Side-chain changes in a minibinder against a FeoA family protein

The starting design was a helical minibinder of 79 residues, modelled against a FeoA family protein from Geminocystaceae.

Target sequence: MSNYFPLSDLKVGSQAIVAKLETQDEGIIRHLMAMGVIQGVNISLESKFPSYVLSVGKSRTALDKETASIIYVSQD

Starting design: MSESERERRVSELFERFIDILFEAQKRAQKSGIPYSEAKREARAEIEREFSPEDLRLIEESARRDGVIEAVYRSIFKVN

Backbone model:
């Protein structure tokens, strides 16, 4: 069974699999999906300050803290 | 097909991929079924709706765009 935890607990420089998006806001969900932040997708956390920066493959995306706070990930 | 036309078509297909995946995820959440089943349903719908040529365009674009790659692999990854 995978353990999952908030993106804010992921160590900068490490990879994880997106486990879930903790929101009922369809606009936020679609926005994240369009950036490649989808359950089952591998991401890397490049920074948390001044904003969250994620790598999805060769693409990078920046998220504000509020948006990043709904992302849960797993590592195995 | 010109580069502009290809880019426009890929954008249309990508938006449709996202719509299909989002709606499948929403149905799965409402029904209480696993997300893996939602992805299988999304894959089947895409395979019915999209021509092999369209799927090739997306696959080729995925080689150059990490977001498109992630969406493509989310639907078509097989283990």
């Amino acid at each position: 069974m995978s353990n999952y935890f908030p993106l804010s607990d992921l160590k900068v420089g490490s990879q994880a699999i997106v486990a879930k998006l903790e929101t009922q806001d369809e606009g936020i969900i679609r926005h994240l999906m369009a950036m490649g932040v989808i359950q089952g997708v591998n991401i890397s956390l490049e920074s948390k300050f001044p904003s969250y920066v994620l790598s999805v493959g060769k693409s990078r995306t920046a998220l504000d803290k509020e948006t990043a706070s709904i992302i849960y990930v797993s590592q195995d | 097909m010109s580069e502009s036309e290809r880019e426009r078509r890929v954008s249309e297909l990508f938006e449709r991929f996202i719509d299909i995946l989002f709606e499948a995820q929403k149905r799965a959440q409402k029904s209480g079924i696993p997300y893996s089943e939602a992805k299988r349903e999304a894959r089947a719908e895409i395979e019915r709706e999209f021509s092999p040529e369209d799927l090739r365009l997306i696959e080729e674009s995925a080689r150059r765009d990490g977001v498109i790659e992630a969406v493509y692999r989310s639907i078509f990854k097989v283990n």

Binder helix 1 lay against a target helix, with F14, I18, L21 and F22 covering a largely nonpolar patch around target M33, A34 and the nearby loop residue I38. Alongside, binder D19 and K26 formed salt bridges with target R30 and E26, respectively. From helix 4, binder V67, A70 and V71 met target M35, V41 and I38. Binder R63 and G66 made backbone hydrogen bonds to target K58 and S59, and binder Y35 rested on target Q39.

Every structure here, and every gain, loss or lack of effect, was estimated by computation rather than measured.

1. F22L shortened a helix 1 side chain whose ring lay against target E26, I29, R30 and M33. The design scored level with the incumbent, the starting sequence, and was set aside. Leucine reached the same residues, while binder E15 and I18 picked up target R30 and binder Q25 met target M33. An aromatic ring appeared dispensable here.

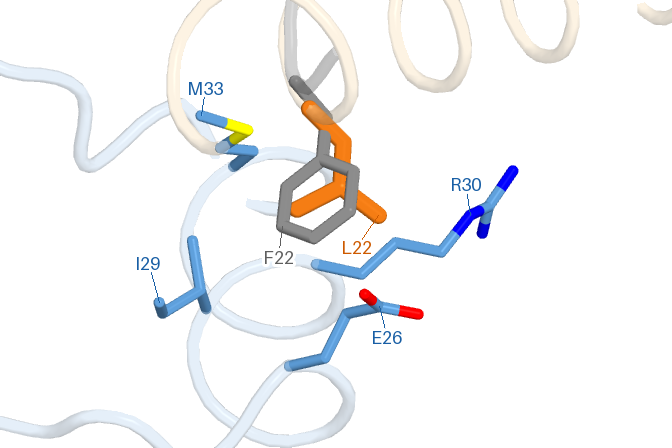
F22L beside target E26, I29, R30 and M33, with the old side chain gray, the new one orange and target residues blue. Only one of the repeated predictions is pictured each time, with dashes for its possible hydrogen bonds; some don't hold up in repeat predictions, and the text doesn't count them.

2. E23D trimmed a helix 1 glutamate that only grazed target R30. The change was predicted to be neutral and was not kept. Aspartate made no lasting target contact, though binder K26 settled against target E26. So marginal a contact probably left little to lose.

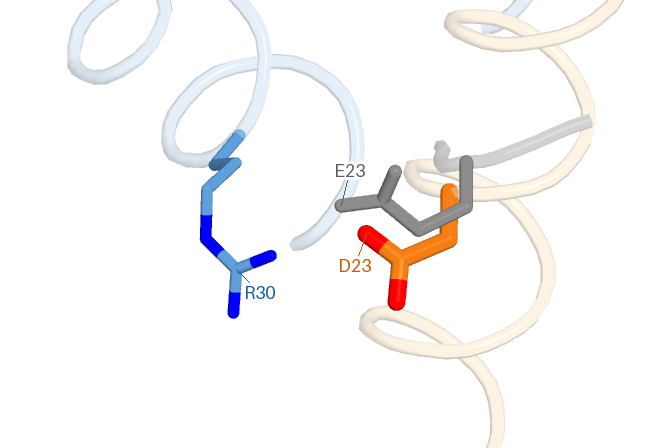
E23D with target R30.

3. I18F put an aromatic ring in helix 1 where isoleucine sat against target M33 and A34. It scored far below the incumbent, and the binder could no longer be placed reliably on the target. The likely reason was that this snug nonpolar site had no room for a larger, rigid side chain.

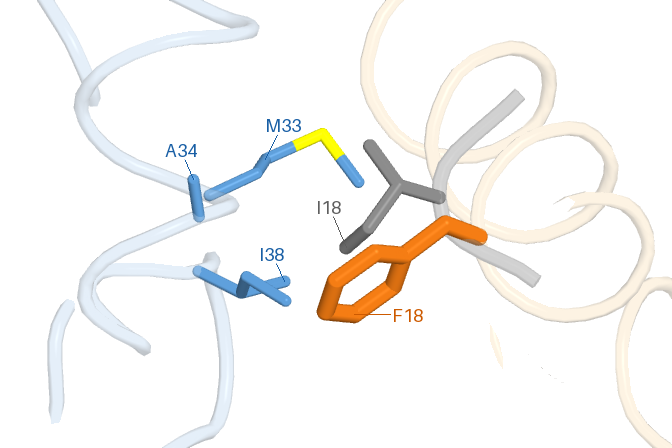
I18F with target M33, A34 and I38.

4. K77G removed the side chain of a binder loop lysine that had no persistent contact with the target. The calculation was indifferent, and the incumbent stayed. Glycine made no contact either, as suited a position outside the interface.

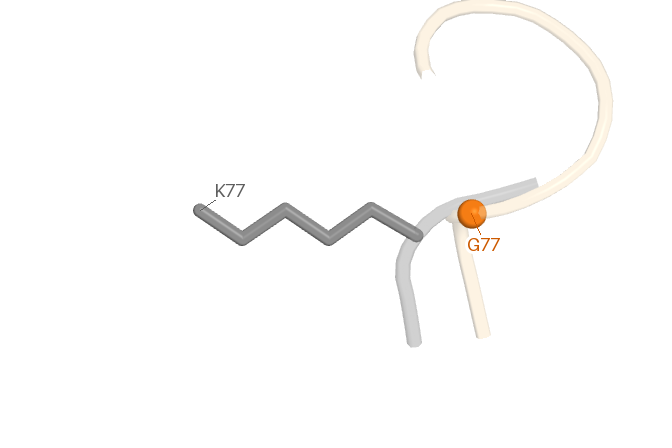
K77G, with no target residue near enough to be drawn.

5. A70W replaced a small helix 4 residue resting on target V41. The change was strongly disfavored by the calculation. Tryptophan touched target G36, V41, N42, V56 and G57 and hydrogen-bonded to the G36 backbone, but the backbone bonds from binder R63 and G66 to target K58 and S59 disappeared. Its bulk probably levered the backbones apart, at a cost the new contacts could not repay.

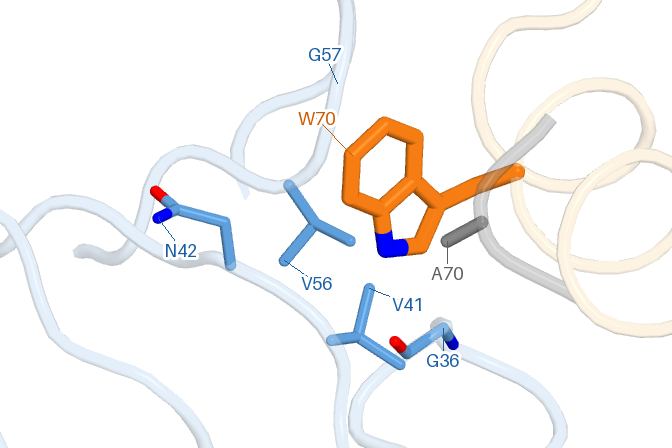
A70W with target G36, V41, N42, V56 and G57.

6. F14D exchanged the helix 1 ring covering target A34 for a short acid. The design was predicted to bind far more weakly, and no dependable arrangement of the complex emerged. Aspartate presumably removed hydrophobic cover while bringing a charge to a methyl group that could not compensate it.

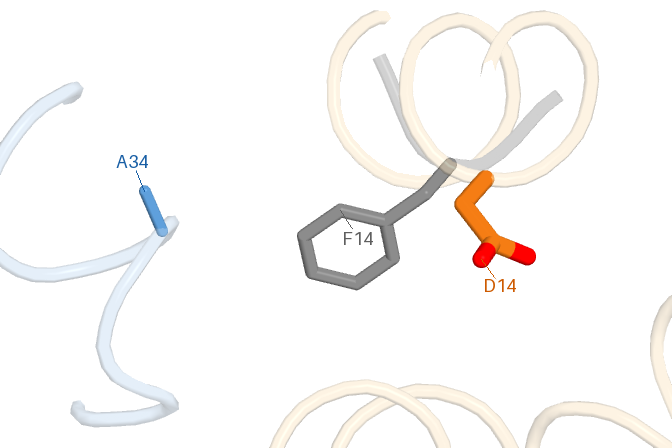
F14D with target A34.

7. E23P placed proline in helix 1, where glutamate had brushed target R30. This was expected to hurt. Proline had no steady partner, and its surroundings shifted: binder L21 lost target M33, while binder I18, Q25 and K26 gained packing with target R30, M33 and E26, respectively. Since aspartate had given up the same R30 contact harmlessly, distortion of the helix was the likelier cause.

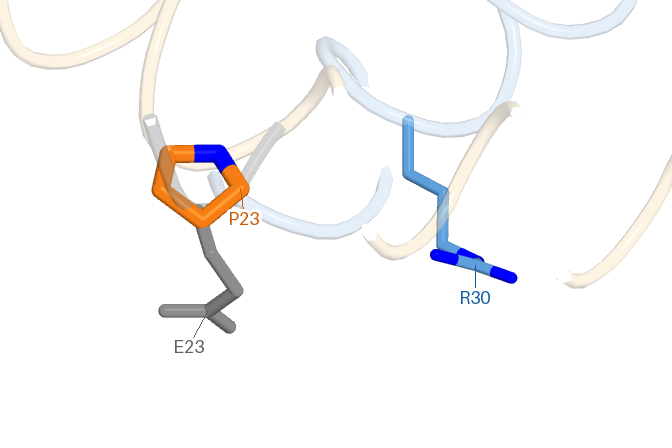
E23P with target R30.

8. R64L substituted a nonpolar residue for a helix 3 arginine in glancing contact with target K58. The score hardly moved, and arginine was retained. Leucine skimmed K58 just as lightly, suggesting that the neighboring positive charges had not been a real burden.

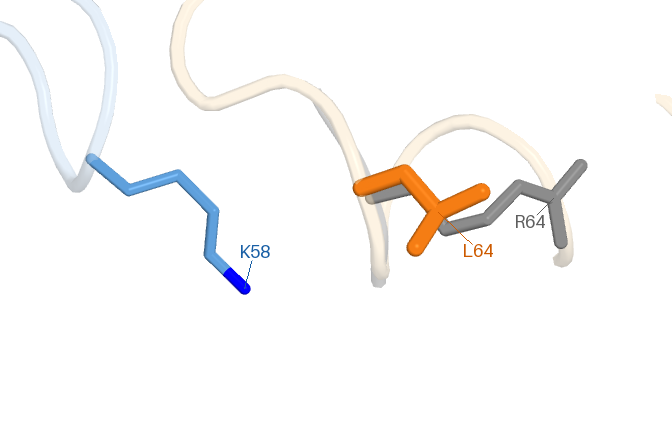
R64L with target K58.

9. R64H put an imidazole ring in place of the same arginine at the fringe of target K58. The predicted effect was neutral, leaving the incumbent in place. Histidine also only grazed K58, probably too loosely for its shape to matter.

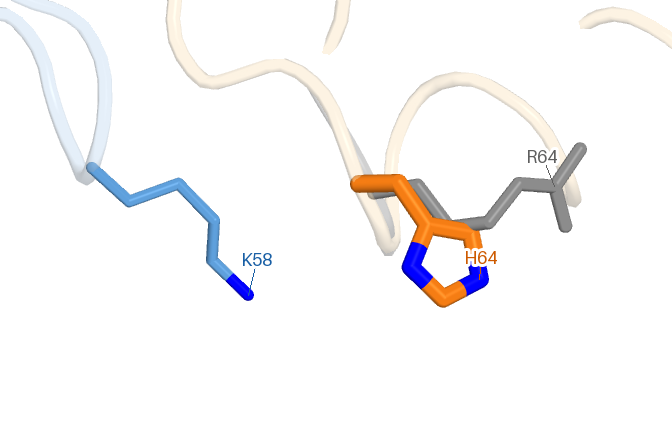
R64H with target K58.

10. E69F swapped a helix 4 glutamate with no stable target contact for an aromatic residue. The design scored below the incumbent. Phenylalanine found no partner, and binder R63 lost its backbone hydrogen bond to target K58. As with A70W, that loss may have contributed, although the contacts did not show how the change caused it.

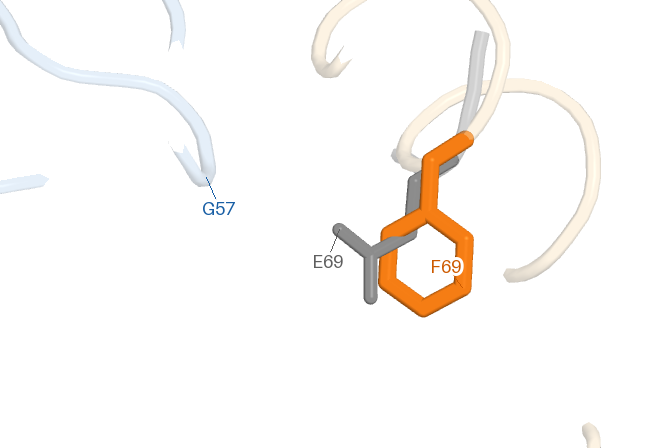
E69F with target G57.

11. F22Y added a hydroxyl to the binder ring lying across target E26, I29, R30 and M33. It was neither favored nor disfavored, and was not carried forward. Tyrosine held E26, I29 and R30 but let go of M33, and the salt bridge from binder K26 to target E26 broke. Neither interaction seemed essential in this setting.

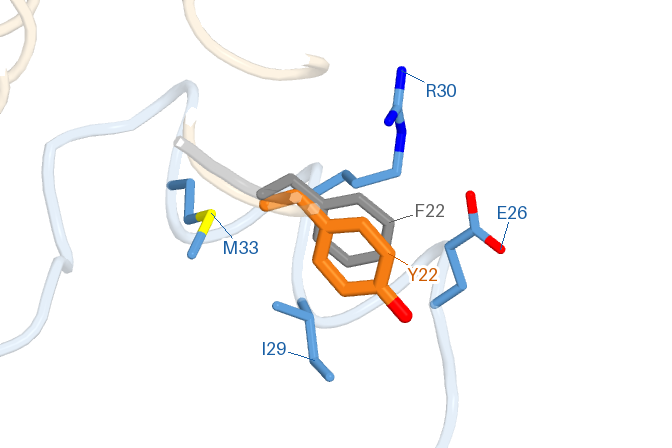
F22Y with target E26, I29, R30 and M33.

12. R64D reversed the charge of the helix 3 residue that skirted target K58. This design scored about the same as the incumbent, which stood. Aspartate stayed in faint contact and formed no salt bridge. With basic, acidic and nonpolar residues all equivalent, the position probably faced mostly solvent.

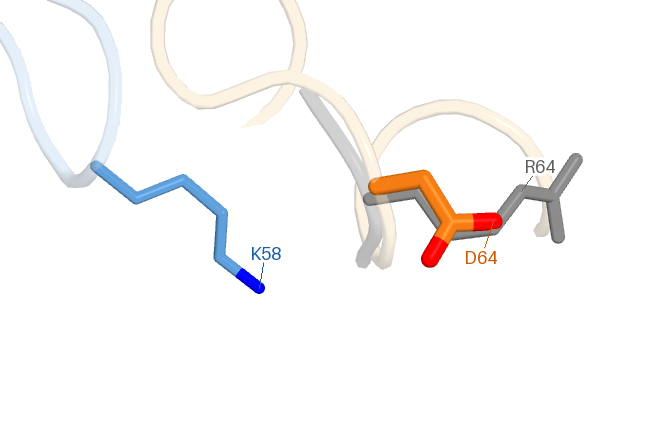
R64D with target K58.

13. Q29H altered a helix 1 glutamine that had no regular target partner. It was expected to make little difference and was not adopted. Histidine just reached target Q24, apparently too lightly to count.

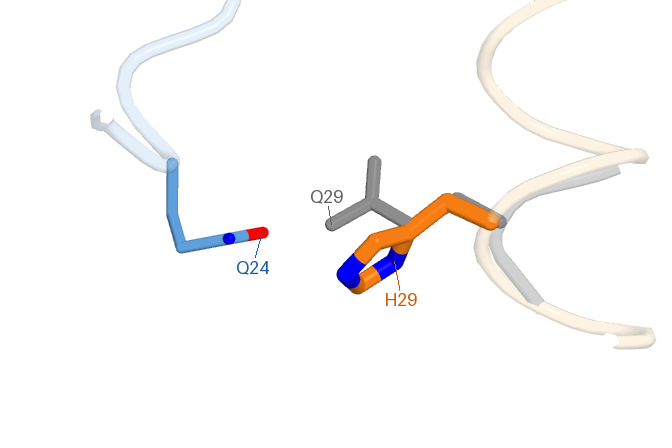
Q29H with target Q24.

14. S74Q lengthened a helix 4 serine that scarcely reached target I38 and V41. The design was predicted to bind more tightly and became the incumbent. Glutamine lay against target G40 and V41 and hydrogen-bonded to the G40 backbone. Its extra length probably bridged a gap to this strand, with the amide suiting an available backbone group.

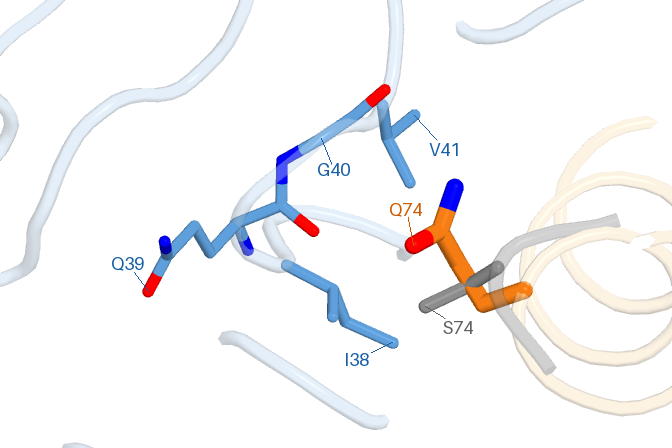
S74Q with target I38, Q39, G40 and V41.

15. E15Y, made with Q74 in place, replaced a helix 1 glutamate lacking any steady target contact. The calculation favored it, and the new incumbent carried both changes. Tyrosine joined binder F14 and I18 around target A34, and binder V67 gained contact with target G36, although binder Q74 lost its hydrogen bond to target G40. Wider nonpolar coverage plausibly outweighed that loss.

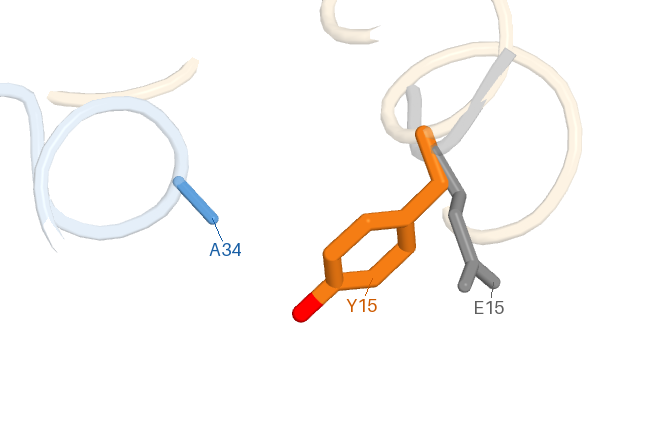
E15Y with target A34.

16. F22L was made on the design bearing Y15 and Q74, where the ring still spanned target E26, I29, R30 and M33. It was predicted to be neutral, so phenylalanine remained. Leucine touched only R30 and M33, binder L21 lost target M33 and I38, and binder Q74 regained its bond to the target G40 backbone. The losses on helix 1 and the gain on helix 4 may have offset each other.

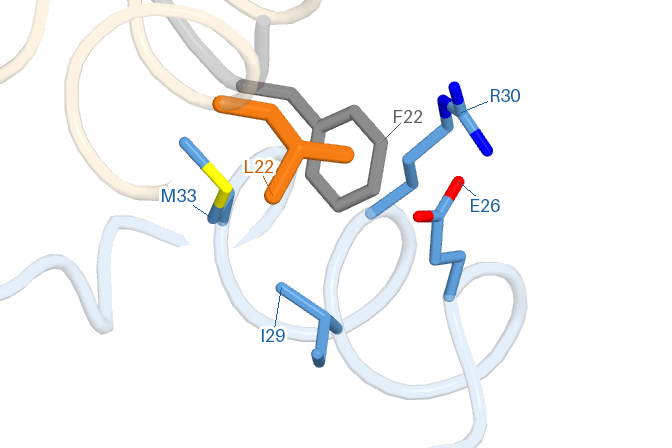
F22L in the design carrying Y15 and Q74, with target E26, I29, R30 and M33.

The best design overall combined S74Q and E15Y. It scored far above the start, and its interface was predicted with confidence. It kept the original contacts, added packing by Y15, V67 and Q74, and showed a salt bridge from binder E23 to target R30.

Final design: MSESERERRVSELFYRFIDILFEAQKRAQKSGIPYSEAKREARAEIEREFSPEDLRLIEESARRDGVIEAVYRQIFKVN

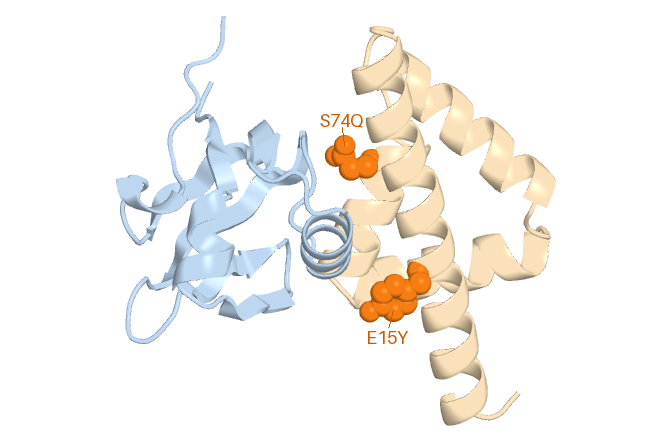
The whole final complex, with the target pale blue, the binder pale orange and the side chains changed by E15Y and S74Q as orange spheres.

The predictions favored a binder that covered target M33, A34 and I38 with well-fitted nonpolar side chains. On binder helix 1, that meant a hydrophobic residue at 14, isoleucine over phenylalanine at 18, and tyrosine over glutamate at 15. Position 22 accepted phenylalanine, leucine or tyrosine. On helix 4, the predictions preferred a small residue at 70 and a glutamine at 74 long enough to reach target G40 and V41, with the backbone hydrogen bonds to target K58 and S59 intact. Binder D19, L21, Y35, V67 and V71 also lined the interface, but their preferences went untested.

The changes tried at peripheral binder positions 29, 64 and 77 offered no predicted gain. The calculation disfavored an acid at 14, large rings at 18 or 70, proline at 23 within helix 1, and phenylalanine at 69. Additional side-chain contacts were not expected to help when they came at the price of the backbone bonds to target K58 and S59.